The target is a Uma2 family endonuclease from Cyanophyceae.

Target sequence: MQVQTENKIYIPEEYFLLEETAENQHEYRNGEIIPMTGGTTNHNEIASNFCAYLKLALKSKNYRVFISDITLSIPDYNLYTYPDLMIIEGQPSYYQNRNNTVTNPSIIVEVLSKSTANYDRGEKFKIYRSIPDFKEYILIDQYQFYLMLAFPYDALL

Starting minibinder: MTLEELIKFFKKLKKFLGLFLSKSDDASFDPEIFSDVGDDENDYKLVSDKNGKIYLLNSDNEIIKEI

Modelled complex:
Amino acid sequence: MQVQTENKIYIPEEYFLLEETAENQHEYRNGEIIPMTGGTTNHNEIASNFCAYLKLALKSKNYRVFISDITLSIPDYNLYTYPDLMIIEGQPSYYQNRNNTVTNPSIIVEVLSKSTANYDRGEKFKIYRSIPDFKEYILIDQYQFYLMLAFPYDALL
Amino acid sequence: MTLEELIKFFKKLKKFLGLFLSKSDDASFDPEIFSDVGDDENDYKLVSDKNGKIYLLNSDNEIIKEI
Repeated sequence: MQVQTENKIYIPEEYFLLEETAENQHEYRNGEIIPMTGGTTNHNEIASNFCAYLKLALKSKNYRVFISDITLSIPDYNLYTYPDLMIIEGQPSYYQNRNNTVTNPSIIVEVLSKSTANYDRGEKFKIYRSIPDFKEYILIDQYQFYLMLAFPYDALL
Repeated sequence: MTLEELIKFFKKLKKFLGLFLSKSDDASFDPEIFSDVGDDENDYKLVSDKNGKIYLLNSDNEIIKEI
């Protein structure tokens, strides 16, 4: 199956159909279907260990933790993507009743790699703050041992 | 979540992440390392350095508080 063709514009319904049978994950941004690069073993271990930590820390609370197999849908910004982790307070809200596509994370986590285009993360945070329940964006730099948590001020009110 | 609760959460995350990586002896902090994120005037950031110090930054990456 050919998923990425330069300059072809897809509607979201076409993206979802193509993604259903794709061998690899793709983002959708404003009509473009963009292949996602697979992570390294170090990236995977950081993400999976962080998921295990969150699952244990949140076990007795009303949160759910999803790993990178679940699509985040932000239709008003024409963005459909796979964050490394999403934390949802309460129940998932599904885009168009698709049980693999959510709209309501309160926390989004990304483990950065040097091969990933860093310019997207600033634009993604601007888009993510439009999510009604959104509180925090957590970035983990696997190479420089930095952790950042970004939040809009009004999310504290 | 209050700012105090968020700082406590961030400290727990930093402690957890530290279990996976060796300590670097580089003590200098570079506030520009995530400068491309959180540049809206109402955005704030908690950032930890390699030595476990935590900084609250505003959207201009100015250190408002060291925690």

All structures and binding effects here are computed estimates, still awaiting experimental confirmation.

If the starting binder, the running best for now, acquires D30->Y/D49->I, which way does binding move?

Result: Sharply downward, by prediction. Binder loop residue D30 grazes target Y146, and strand residue D49 rests against it. The mutant cannot be placed reliably, and neither replacement can be blamed alone.

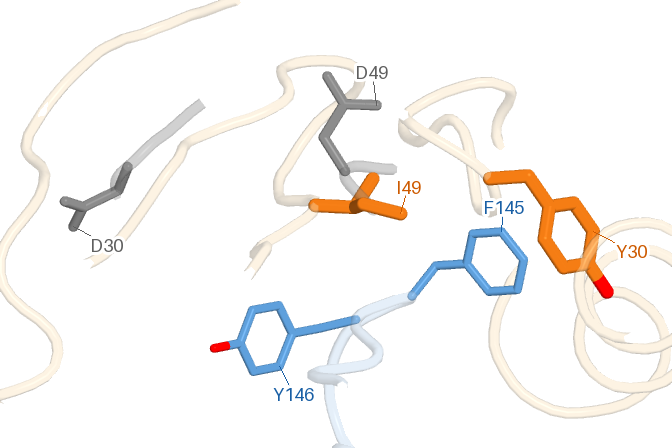
D30->Y/D49->I near target F145 and Y146, with old side chains gray, new ones orange and target residues blue. Here and below, any dashes link polar atoms that lie close in one sampled model; the text counts only contacts that most of the models share.

Would F16->Y/S48->D be worth keeping?

Result: No, predicted binding declines steeply. Binder F16 lies against target N49, F50 and Y53, while S48 pairs its backbone with target L147. The mutant's pose is uncertain; burying either a new hydroxyl or a new charge could be costly.

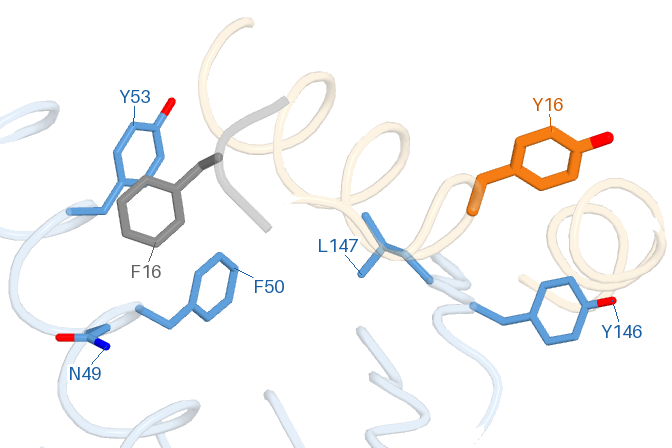
F16->Y beside target N49, F50 and Y53, with the mutant laid onto the earlier pose.

Does K45->F make a better or a worse binder?

Result: A worse one, as modelled. Binder K45 lies across target M148 and A150, and phenylalanine leaves no dependable pose. A slender, flexible chain may fit here better than a rigid ring.

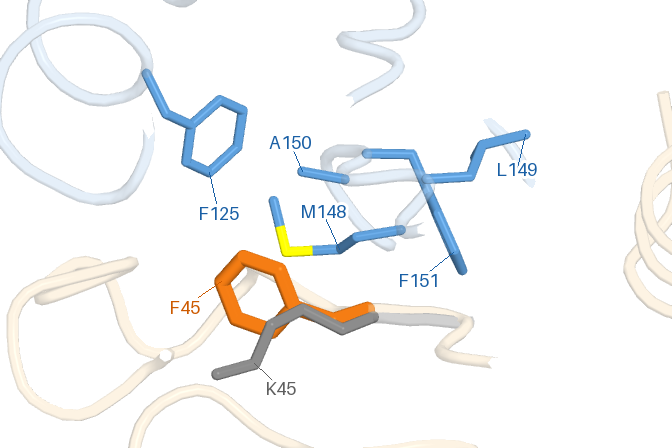
K45->F near target M148 and A150.

Where would Y44->V/L46->M take binding?

Result: Downward, most likely. Binder Y44 and L46 pair their backbones with target F151 and L149, respectively. Both side chains touch F151, and Y44 also reaches Y153. The mutant docks uncertainly, perhaps because it disturbs this packing along the paired strands.

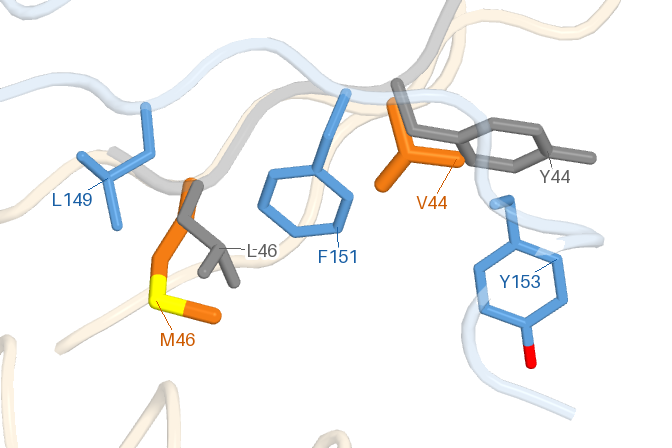
Y44->V/L46->M beside target L149, F151 and Y153.

Is I33->A/G38->M worth adopting?

Result: No, computed binding declines. In the binder's loop, I33 touches target Y146 and hydrogen-bonds to R121 through its backbone, while G38 skims target F125. No clear pose emerges; lost packing or reduced loop flexibility could be responsible.

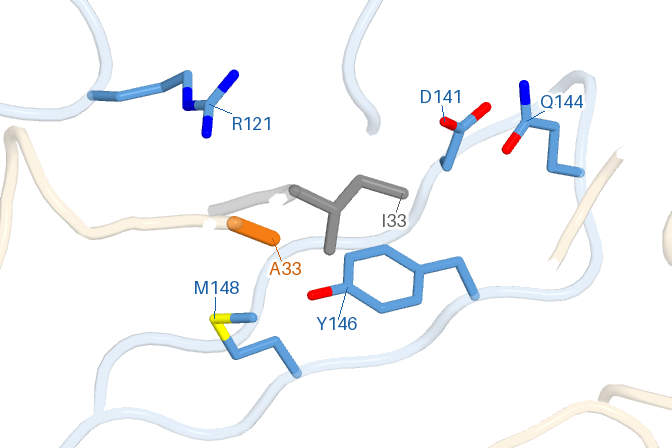
I33->A near target R121 and Y146.

Is the binder better or worse with K14->F/G18->L?

Result: Neither; predicted binding stays comparable, and the running best stands. On the binder's helix, F14 meets target L147 more fully than lysine does, while L18 finds no lasting contact where glycine brushes target F145. The added hydrophobic surface brings no evident net gain.

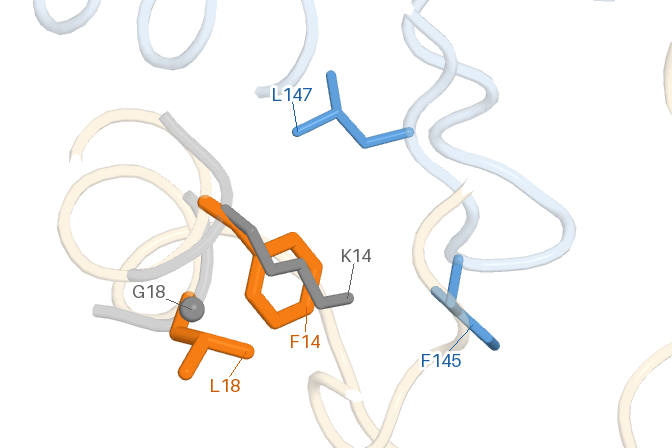
K14->F/G18->L near target F145 and L147.

Suppose the running best acquires L46->F: which way does binding go?

Result: Downward, by prediction. Binder L46 sits against target F151 and pairs with L149, whereas the mutant has no trustworthy placement. Together with the methionine mutant, this suggests that leucine's shape matters beyond its hydrophobicity.

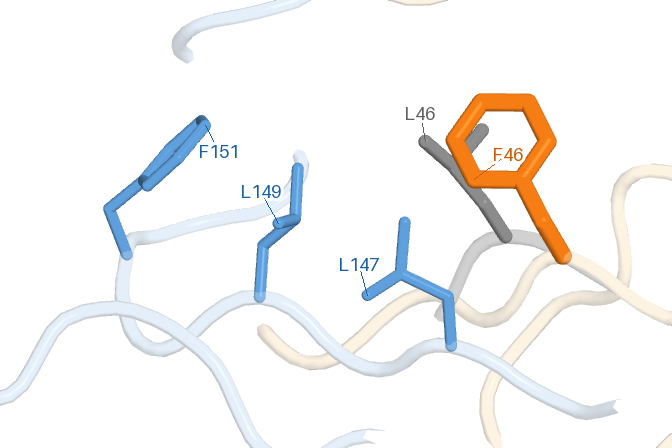
L46->F beside target L147, L149 and F151.

Would T2->L/L46->W earn its place?

Result: No, modelled binding falls steeply, and the pose is unresolved. Binder T2 has no persistent target contact, so suspicion falls on the bulky tryptophan beside target L149 and F151, though this pair does not isolate it.

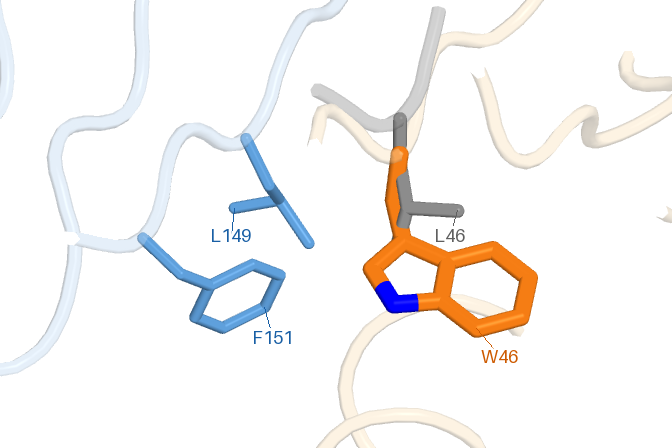
L46->W beside target L149 and F151.

Does S28->P yield a better or a worse binder?

Result: A much better one, as predicted, and it becomes the running best. Serine and proline both only graze target Y146, so direct contact does not explain the gain; proline may stiffen the loop in a useful shape. Elsewhere, binder M1 pairs with target L157, binder F9 reaches target L54, and binder L56 takes over from L46 against target F151.

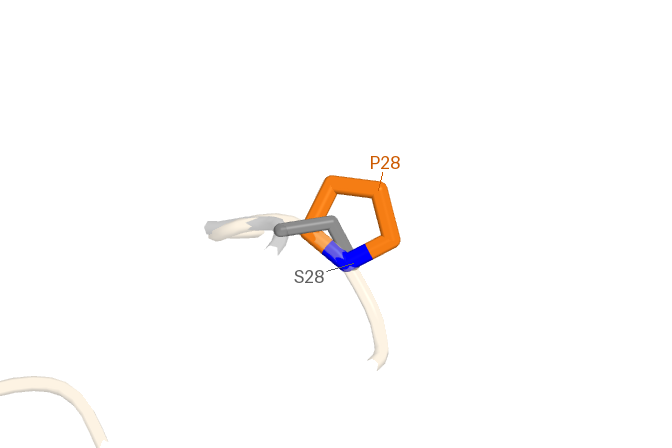
S28->P, with no target residue close enough to draw.

In which direction would L13->H/G38->A move binding?

Result: Far downward, most likely. Binder L13 nestles among target F50, Y53, I138 and L147, and G38 lies near target F125. The mutant's placement is doubtful. Polar histidine may suit that greasy patch poorly, but losing the glycine could also matter.

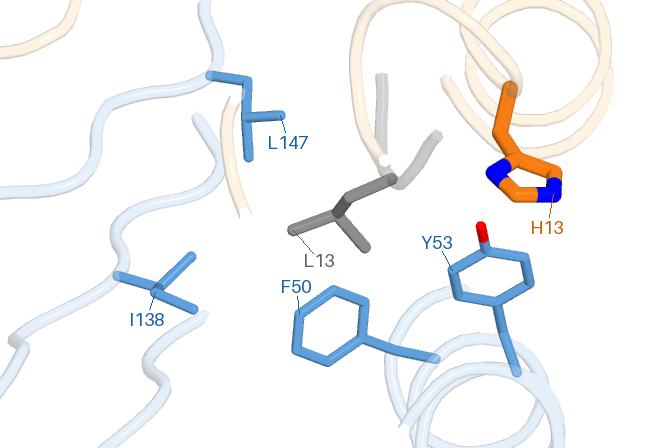
L13->H among target F50, Y53, I138 and L147, with the mutant laid onto the earlier pose.

Should L13->I/K50->H be kept?

Result: Yes, predicted binding improves, making this the running best. Binder I13 stays against target F50 and L147 but gives up Y53 and I138. Binder H50 brushes target Q144, F145 and Y146, where lysine brushes only F145. Elsewhere, binder L6 reaches target L156, and binder N42 hydrogen-bonds to the backbone of target D154. Neither replacement can claim sole credit.

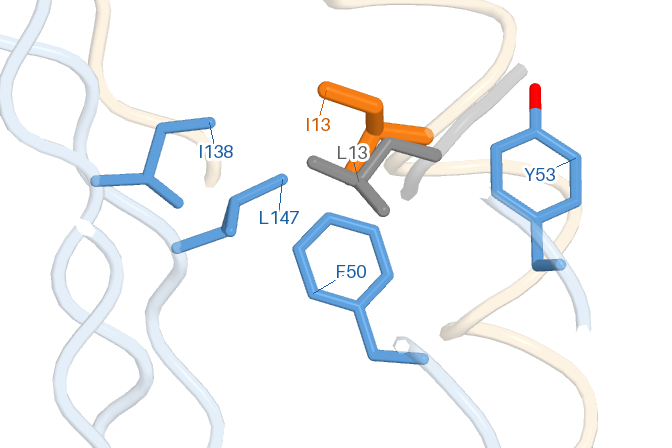
L13->I among target F50, Y53, I138 and L147.

Is the binder stronger or weaker with G38->K?

Result: Much weaker, as modelled. Lysine loses glycine's light touch on target F125, and binder F29 and F34 leave target Y146 and L139, respectively. Since the methionine and alanine mutants also decline, the loop may need a backbone shape that favors glycine.

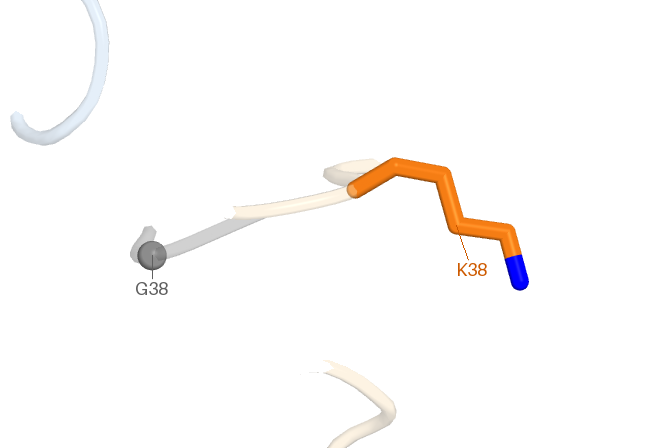
G38->K, with the old binder laid onto the new pose and no target residue close enough to draw.

What would V37->T do to binding?

Result: Lower it sharply, by prediction. Binder V37 sits among target R121, F125 and M148, whereas threonine holds no stable contact, and binder D36 loses its salt bridge to R121. The side chains are similar in size, so swapping a methyl for a hydroxyl probably spoils a hydrophobic anchor.

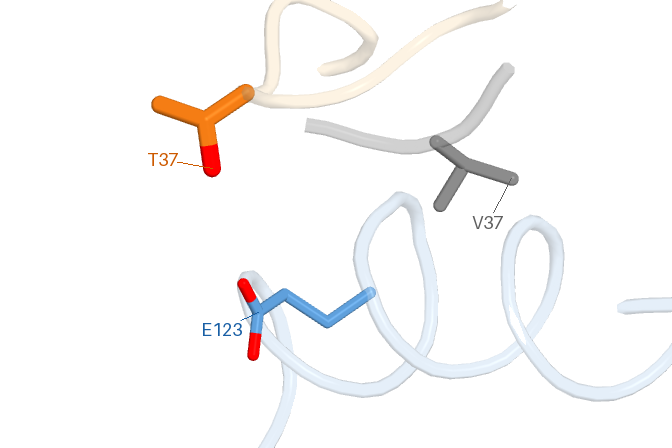
V37->T near target E123, with the old binder laid onto the new pose.

Would I13->E/F29->Y be worth taking on?

Result: No, computed binding drops heavily. Binder I13 touches target F50 and L147, and F29 touches target Y146, but the mutant has no reliable pose. Like histidine, glutamate plausibly disrupts the hydrophobic patch, although tyrosine's share is unknown.

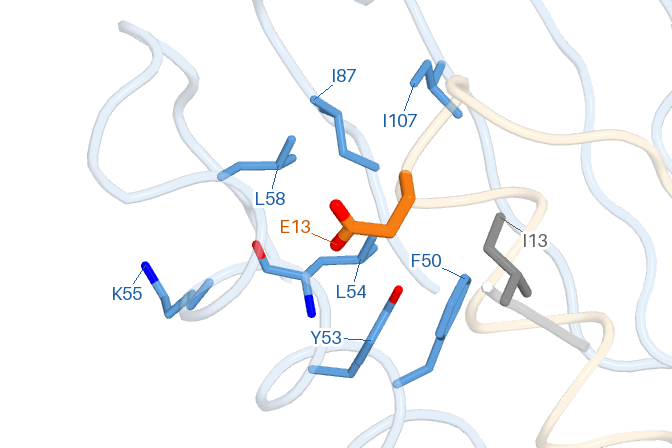
I13->E near target F50, Y53 and L54, with the mutant laid onto the earlier pose.

Does L6->A/N42->D leave a better or a worse binder?

Result: A worse one, as predicted. Binder L6 contacts target E136, L149, F151 and L156, none of which alanine holds. Binder D42 keeps the backbone pairing with target Y153 but loses asparagine's hydrogen bonds to D154. Both the shorter side chain and repulsion between the aspartates could contribute.

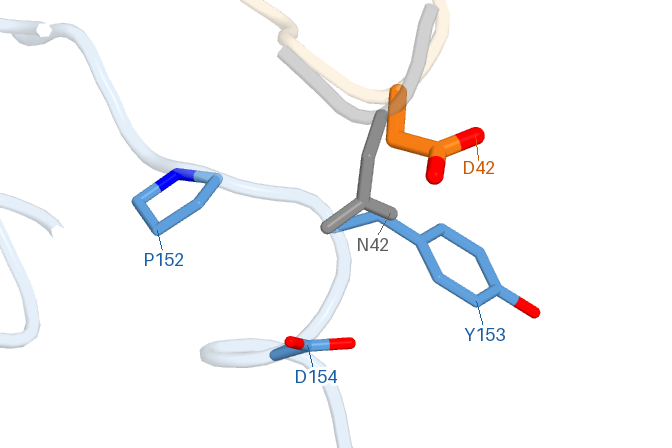
N42->D beside target P152, Y153 and D154.

If the running best acquires L6->R/I33->V, where does binding head?

Result: Upward, by prediction, and both replacements are carried forward. Binder R6 gives up target L149 and L156 but still touches F151, adding a salt bridge to E136 and a hydrogen bond to the K135 backbone. Binder V33 preserves isoleucine's contacts with target R121, Q144 and Y146. Arginine's polar contacts are a plausible cause, though it is not tested alone.

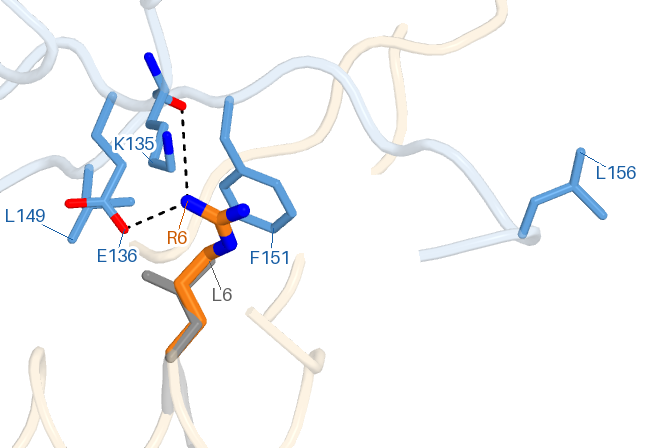
L6->R among target K135, E136, L149, F151 and L156.

Is K12->D/A27->P worth keeping?

Result: No, modelled binding declines steeply. Binder D12 only skims target Y53, as lysine does, and P27 brushes target Y146 where alanine has no regular contact. Binder L3, K23 and V33 lose target F151, F145 and Q144, respectively. The local contacts explain little; charge reversal or a distorted loop may be responsible.

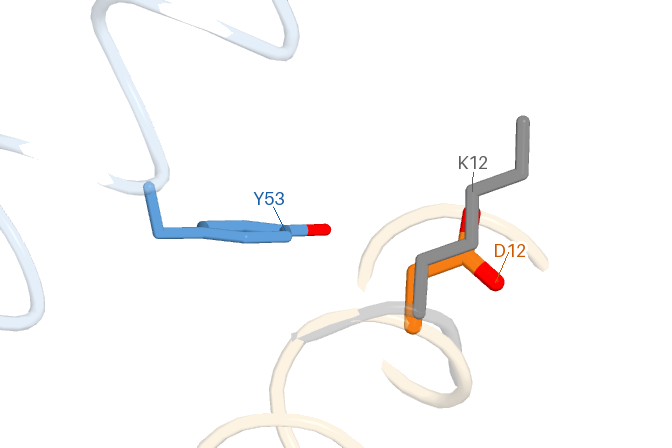
K12->D near target Y53.

The best design overall carries L6->R/L13->I/S28->P/I33->V/K50->H and is predicted to bind far better than the start, with a confidently modelled interface.

Final sequence: MTLEERIKFFKKIKKFLGLFLSKSDDAPFDPEVFSDVGDDENDYKLVSDHNGKIYLLNSDNEIIKEI

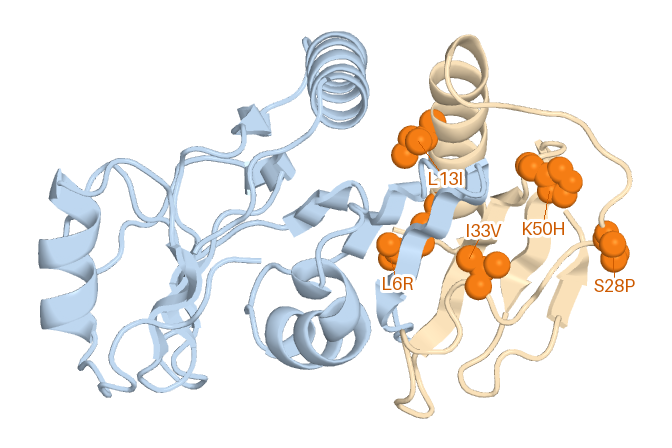
The final complex, with the target pale blue, the binder pale orange and side chains that differ from the start as orange spheres.

For this target, the predictions favor a hydrophobic helix face, with binder F9, F10, I13, F16 and L17 covering the surface around target F50, Y53, L147 and L149. Position 13 suits leucine or isoleucine, and mutants with polar residues there fare poorly. At the edge, position 6 appears to need reach, with arginine able to pair with target E136.

They also favor a binder strand whose Y44, L46 and S48 pair with target F151, L149 and L147. Keep lysine at 45 and leucine at 46, avoiding aromatic rings at both.

In the binder's loop, the predictions favor proline at 28, a branched hydrophobic residue at 33, valine at 37 and glycine at 38, with F34 lying against target L139, Y146 and M148. Binder D36, D39, D40 and D43, never varied here, supply negative charge to target R121, K126 and R129. Avoid a hydroxyl at 37, a side chain at 38, and the assumption that a proline favored at one loop position will help next door.